A protein surface that mixes aliphatic side chains with arginines poses an awkward chemical problem. A partner can gain by shielding the nonpolar groups from water, but it may pay for desolvating the charges beside them. The target here, a STAS domain-containing protein from Streptomyces, presents such a surface at a largely helical site, and the binder is a 64-residue minibinder with three helices.

The target sequence is: MDATQPIVVRIAGNVTPADVPRLCDELCAQLMDTDATEAICDVGELGRPDLAAVNAVARLQLTARRMGCRILLRNAAPELRALLDLAGLGEAARPIAPARAGPGAGRDPSPD

The starting binder sequence is: SKREKRDLKALIEFIEGLIEVIKNAKSRAEAKREFKKLWRSVKGLSPKTRQIAARVLNYAMAQV

Here is the predicted structure of the unmutated complex.
């Protein structure tokens, strides 16, 4: 029986670096149980948008990419989006197919 | 590409270091000293990655 349900990893409250391995393990386990190529990282209940939250999103993206999956960010507050953009991860803050750090988009407008 | 992946991983590790300094430093002077040590880890990366790291470092300085 193949029930189609979205893979969702929620980040709620005040995430710390200690939480990140657990979140990544949960994502891996869910991806192993399905053929999904996309997973949702829901941050609507995030208590404080800070560098630790940015770190958690980035590490989840790395984990997903190793498994052939990509992360779609959902419910990101504007402040978190600004922090992601500041850290060069702004495409992850978009609700759609985050492109990879820098590449595929032609040259960035910034100097190299 | 392999270089872009390596740079991204290094940037994430740099950010993790910054988080640790912000959490643990007992003074702004101590934080600045620790940030300088971390900064050395990004000097071998691409110019684009160093520019991003500098922006994030400046943000981290404001948090201490």
């Amino acid at each position: 029986m193949d029930a189609t349900q979205p893979i969702v990893v929620r980040i709620a409250g005040n995430v710390t670096p200690a939480d990140v391995p657990r979140l990544c393990d949960e994502l891996c386990a869910q991806l192993m149980d399905t053929d999904a190529t996309e997973a949702i990282c829901d941050v609507g209940e995030l208590g404080r948008p800070d560098l630790a939250a940015v770190n958690a999103v980035a590490r989840l993206q790395l984990t997903a990419r190793r498994m052939g999956c990509r992360i779609l960010l959902r419910n990101a507050a504007p402040e978190l989006r600004a922090l992601l953009d500041l850290a060069g991860l702004g495409e992850a803050a978009r609700p759609i197919a985050p492109a990879r750090a820098g590449p595929g988009a032609g040259r960035d407008p910034s100097p190299d | 590409s392999k270089r872009e992946k390596r740079d991204l991983k290094a940037l994430i590790e740099f950010i993790e270091g910054l988080i640790e300094v912000i959490k643990n430093a007992k003074s702004r002077a101590e934080a600045k000293r620790e940030f300088k040590k971390l900064w050395r880890s990004v000097k071998g990366l691409s110019p684009k990655t160093r520019q991003i790291a500098a922006r994030v470092l400046n943000y981290a300085m404001a948090q201490v």

Every structure and every effect on binding described here is predicted by computation, and none is measured. In each trial a script introduces one or more mutations into the working design, the best binder so far, and the variant is compared with that design. At the outset, the calculation cannot place the binder on the target with confidence.

The first trial makes K5L in helix 1, and predicted binding is much stronger. The binder now takes up a defined position, with its L5 lying against R65 of the target. A likely explanation is that lysine would be repelled by this arginine, whereas leucine can rest along the hydrocarbon part of its side chain. K5L enters the working design.

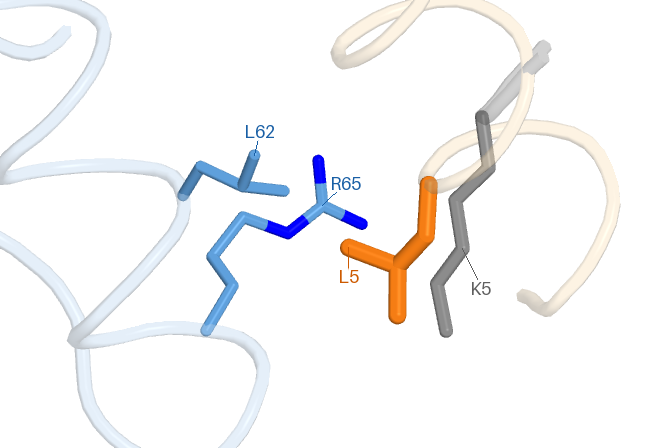
The K5L mutation beside target L62 and R65, with the old side chain in gray, the new one in orange and target residues in blue. Here and below, any dashes link polar atoms that lie close in one sampled model; the text goes by what most predictions agree on, which may be fewer bonds.

I12Y, farther along helix 1, is strongly disfavored by the calculation. The binder's I12 nestles against A58, R59 and L62 of the target, and with tyrosine in its place no reliable complex emerges. The space seems to suit a compact aliphatic group better than a long ring with a polar tip. Isoleucine stays.

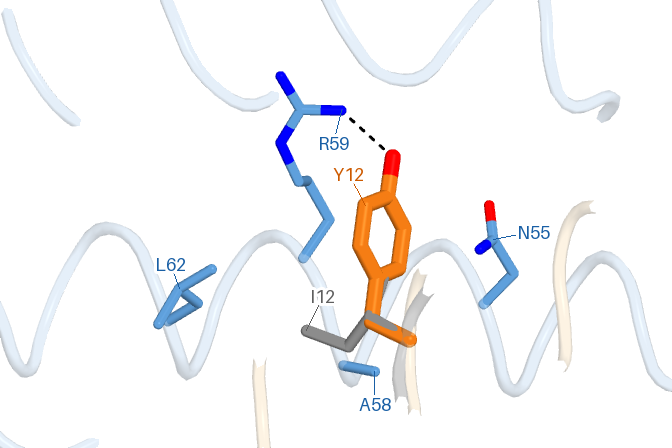
I12Y, shown with target N55, A58, R59 and L62.

With K9Y, also in helix 1, predicted affinity is lower. Tyrosine meets target L62 just as lysine does, and the binder's E13 even gains a salt bridge to target R59. These contacts do not explain the decline, and the mutation is dropped.

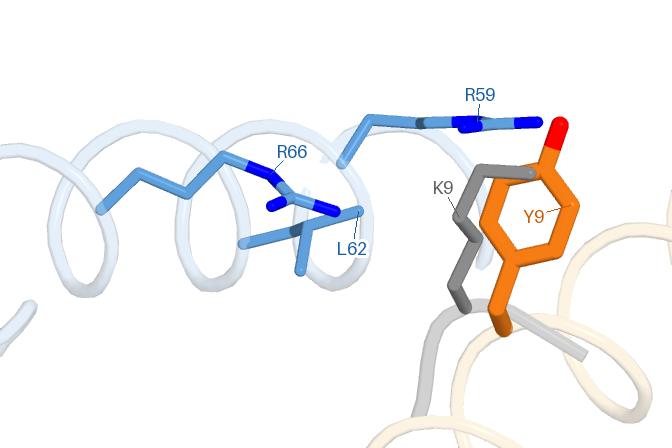
K9Y and the target residues R59, L62 and R66.

The next trial, I22V toward the end of helix 1, gives weaker predicted binding. Isoleucine just grazes target L51, and valine, shorter by one carbon, keeps no consistent contact. Either that marginal touch is useful or the extra carbon helps the binder's own packing, and I22 is retained.

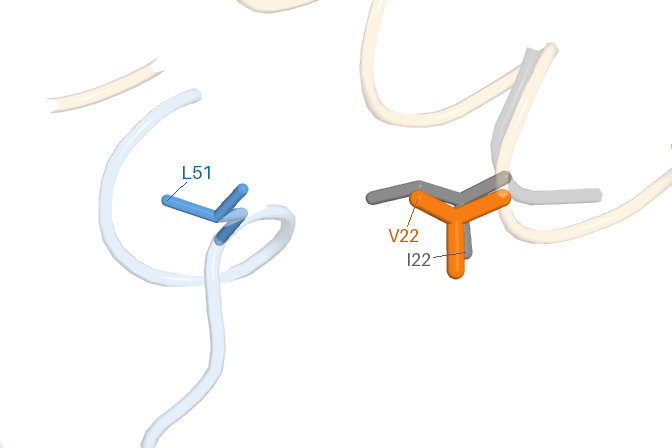
I22V near target L51.

A60F, in helix 3, lowers predicted affinity sharply. The binder's A60 makes only glancing contact with target L51, and the phenylalanine variant can no longer be placed reliably. There may be too little room for a ring here, either against the target or among the binder's helices. The working design keeps alanine.

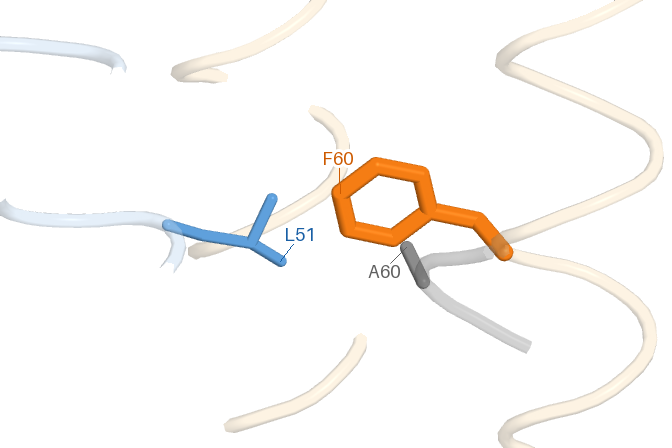
A60F, drawn with target L51.

I12R leaves predicted affinity essentially unchanged. However, the binder is modelled in a different pose, where R12 has no lasting contact with the target and does not inherit the isoleucine's place against target A58, R59 and L62. The similar outcome therefore describes another arrangement and is no evidence that arginine suits the original one. The mutation is not carried forward.

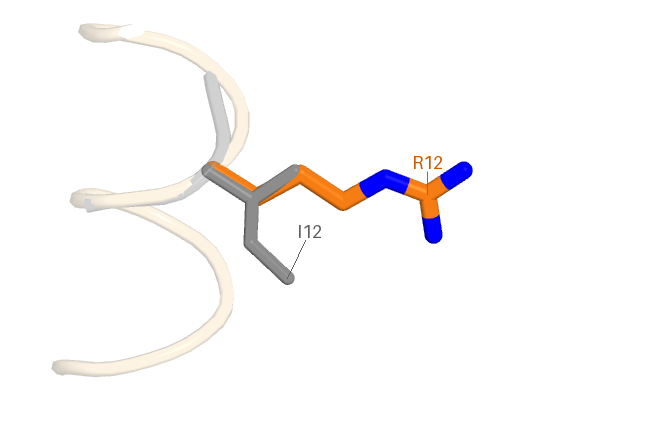
I12R, with the old binder superimposed on the new pose and no target residue near enough to draw.

The calculation strongly disfavors V56N, in helix 3. The binder's V56 sits against target L86 and A87, while the asparagine variant has no dependable placement. Asparagine is close to valine in size, which points to polarity as the cause: its amide would have to give up water against side chains that offer no hydrogen bonds in return. Valine is kept.

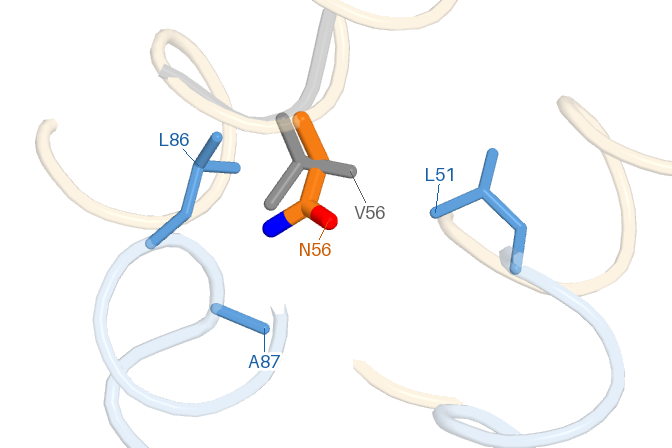
V56N, with the variant overlaid on the earlier design's pose beside target L51, L86 and A87.

For E4M, near the start of helix 1, predicted binding is weaker. The binder's E4 forms a salt bridge with target R65, and methionine replaces it with no persistent contact. The lost charge pairing is the probable cause, so this arginine appears to be well served by an acid at binder position 4 next to the nonpolar L5. E4 remains.

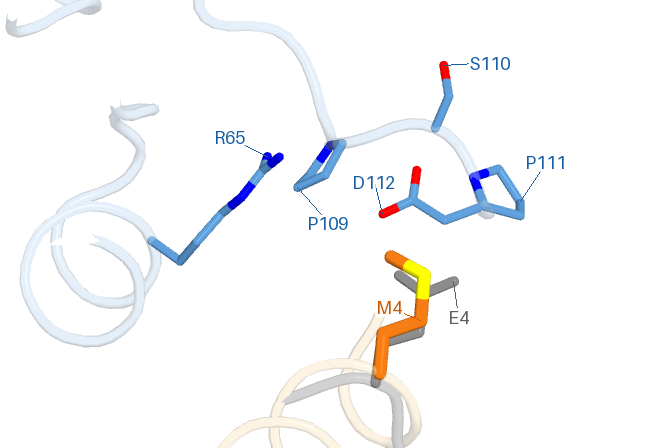
E4M with target R65, P109, S110, P111 and D112.

K9E reverses a charge on helix 1, and predicted affinity is much higher. Glutamate preserves the lysine's contact with target L62 and adds a salt bridge to target R66. Its methylene groups can apparently still cover the leucine while its carboxylate turns a likely repulsion into an attraction. Since tyrosine also removes the positive charge without benefit, the negative charge itself seems to matter. K9E joins K5L in the working design.

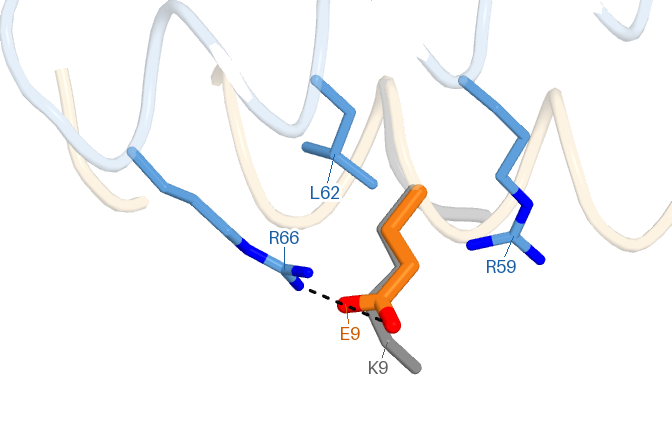
K9E alongside target R59, L62 and R66.

A trial combining L8A and L11S in helix 1 with A60G in helix 3 gives far weaker predicted binding. Where the binder's L8 lies firmly against target L62, alanine hardly reaches it. The light contacts from binder L11 to target A87 and from binder A60 to target L51 disappear. All three mutations remove nonpolar surface, and serine and glycine may also loosen the helices, but the loss cannot be assigned to any one of them. None is kept.

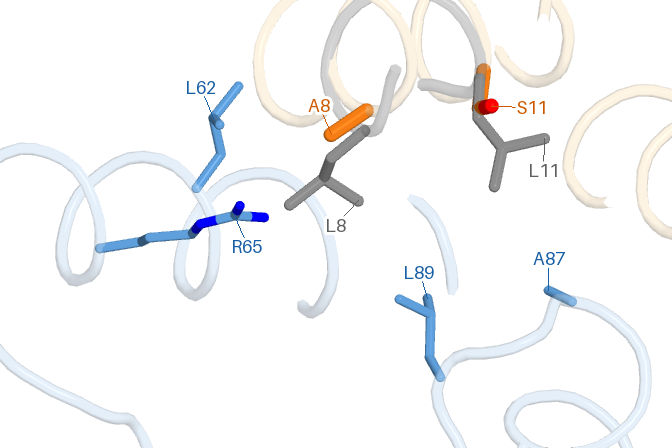
L8A and L11S with target L62, R65, A87 and L89.

L8H on its own is heavily disfavored by the calculation. Histidine still contacts target L62, but the salt bridge between binder E4 and target R65 is lost. A flat, polar ring is plausibly a poor substitute for leucine at this spot and may disturb the neighboring arginine. The working design is unchanged.

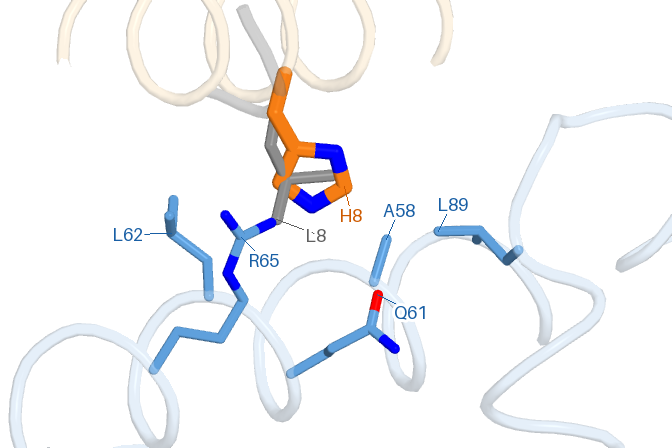
L8H among target A58, Q61, L62, R65 and L89.

When L8Q and E13D in helix 1 are made together with I52L in helix 3, predicted affinity is much lower. The binder's Q8 stays against target L62 and donates or accepts a hydrogen bond with target R65, while its D13 forms a salt bridge with target R59, which E13 only brushes. On the other hand, binder E4 loses its salt bridge to R65, and binder L52 touches only G88 of the target, where isoleucine also covers A87. The new polar contacts evidently fail to offset the losses, although the mutations cannot be judged separately. All three are discarded.

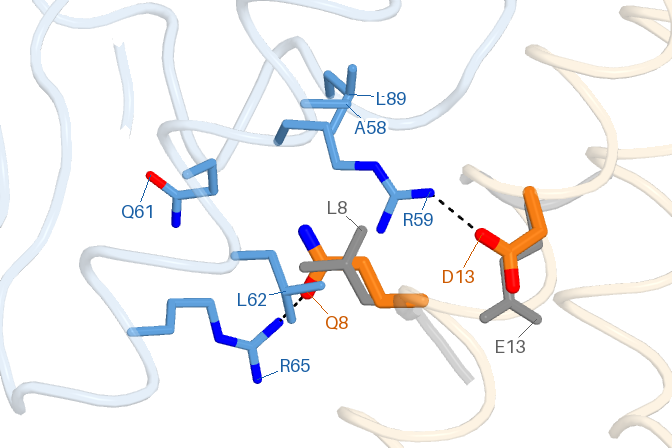
L8Q and E13D, shown with target A58, R59, Q61, L62, R65 and L89.

I19L, in helix 1, leaves predicted binding about where it was. Isoleucine contacts target L51 and N55; leucine keeps both and extends to target A52, and the binder's I15 gains contact with L51. Either isomer seems to fit, and the broader contact brings no clear advantage. The working design stays as it is.

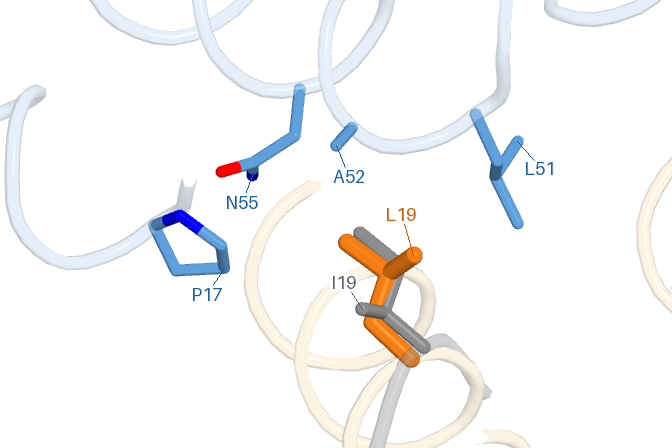
I19L next to target P17, L51, A52 and N55.

The calculation is likewise indifferent to S46T, in the loop before helix 3. Neither serine nor threonine engages the target consistently, so little effect is expected from this conservative exchange. It is not adopted.

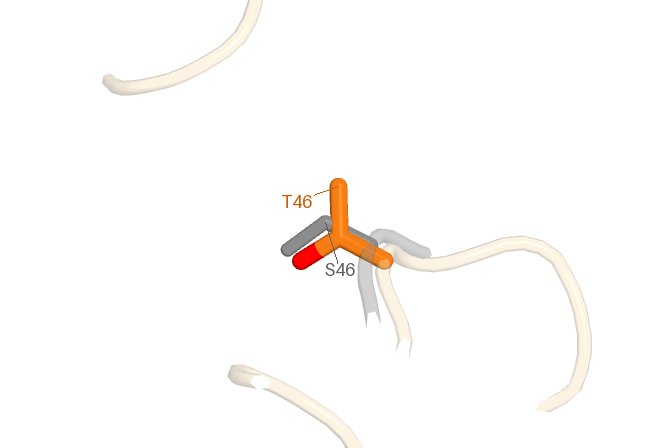
S46T, with no target residue close enough to be shown.

I12R is tried again, now in the working design that carries K9E, and predicted binding is far weaker. The isoleucine's contacts with target A58, R59 and L62 are given up, and this time no convincing pose is found. In the original arrangement, arginine would bring bulk and positive charge close to R59, and the alternative arrangement may be unavailable with E9 in the binder. The effect of a mutation can thus depend on its background. I12 is retained.

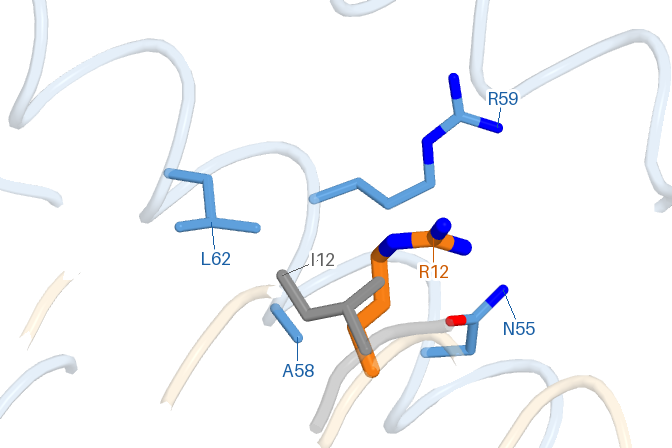
I12R with target N55, A58, R59 and L62.

L8W lowers predicted affinity by a wide margin. Tryptophan keeps the leucine's contact with target L62 and also reaches Q61, R65 and L89 of the target, so the contacts alone do not account for the result. The large ring may fit only at the cost of crowding. Together with the other variants at binder position 8, this suggests a need for a medium-sized aliphatic side chain, and leucine stays.

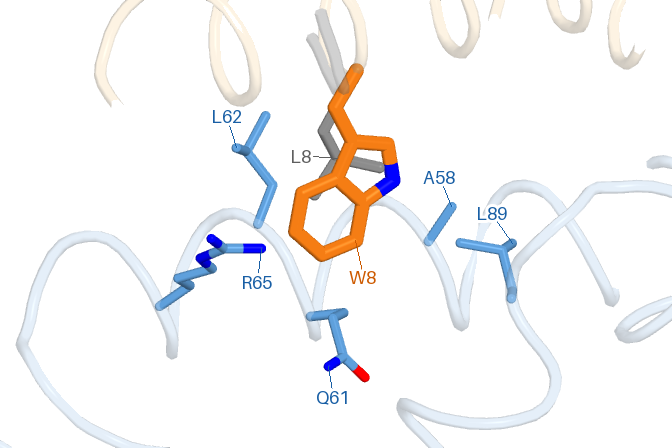
L8W beside target A58, Q61, L62, R65 and L89.

The combination of I19L in helix 1, F35M in helix 2 and K48E in helix 3 is favored by the calculation. The binder's L19 retains the contacts with target L51 and N55 and adds target P17 and A52. Binder positions 35 and 48 make no stable contact with the target before or after. Because I19L alone is neutral, the gain cannot simply be credited to it. F35M might adjust the binder's core, and K48E might improve long-range attraction to an arginine-rich site, but neither is tested alone. All three are carried forward.

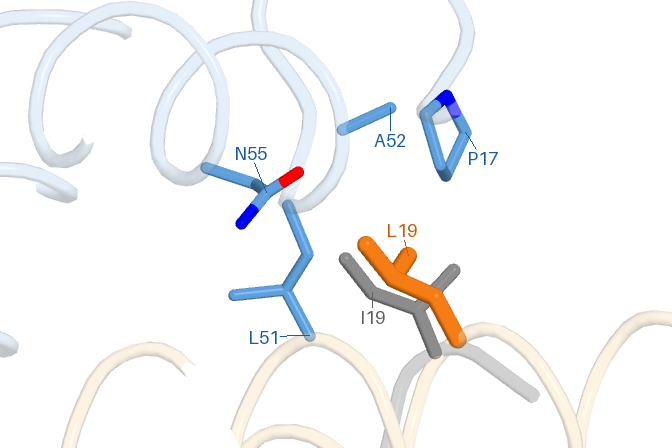
I19L in the triple variant, with target P17, L51, A52 and N55.

The best design overall therefore carries K5L, K9E, I19L, F35M and K48E. Its predicted binding is far stronger than that of the starting design, and its interface is modelled with confidence.

Its sequence is: SKRELRDLEALIEFIEGLLEVIKNAKSRAEAKREMKKLWRSVKGLSPETRQIAARVLNYAMAQV

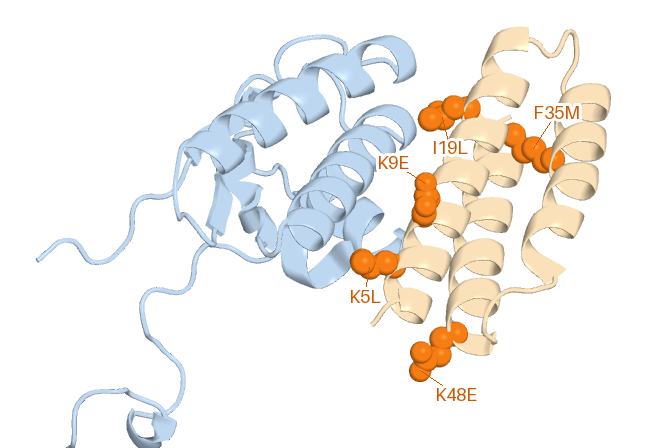
The whole final complex, with the target in pale blue, the binder in pale orange and the side chains that differ from the start as orange spheres.

For this target, the predictions favor a stripe of aliphatic side chains along helix 1, bordered by acids. The binder's L5 lies against target R65, its L8 against target L62, and its I12 against target A58, R59 and L62. The stripe continues through binder I15, on target N55, to binder L19, on target P17, L51, A52 and N55. At the border, binder E9 pairs with target R66, and binder E16 pairs with target R59 while hydrogen bonding to N55. Glutamate is also preferred to methionine at binder position 4, although its salt bridge is not among the final design's steady contacts.

Helix 3 covers the adjoining patch, with binder I52 on target A87 and G88, binder V56 on target L86 and A87, and binder Y59 on target L83 and L86. The binder's R55 hydrogen bonds to the backbone of target D85 and L86. The roles of binder positions 15, 16, 55 and 59 rest on the modelled structure alone, since no trial varies them.

The predictions argue against lysine at binder positions 5 and 9, aromatic rings at 8, 9, 12 and 60, polar or charged replacements at 8, 12 and 56, and a shorter side chain at 22. Additional contacts are not reliably rewarded. What the calculation favors is nonpolar side chains of fitting size over the target's leucines and alanines, with carboxylates placed where they can reach its arginines.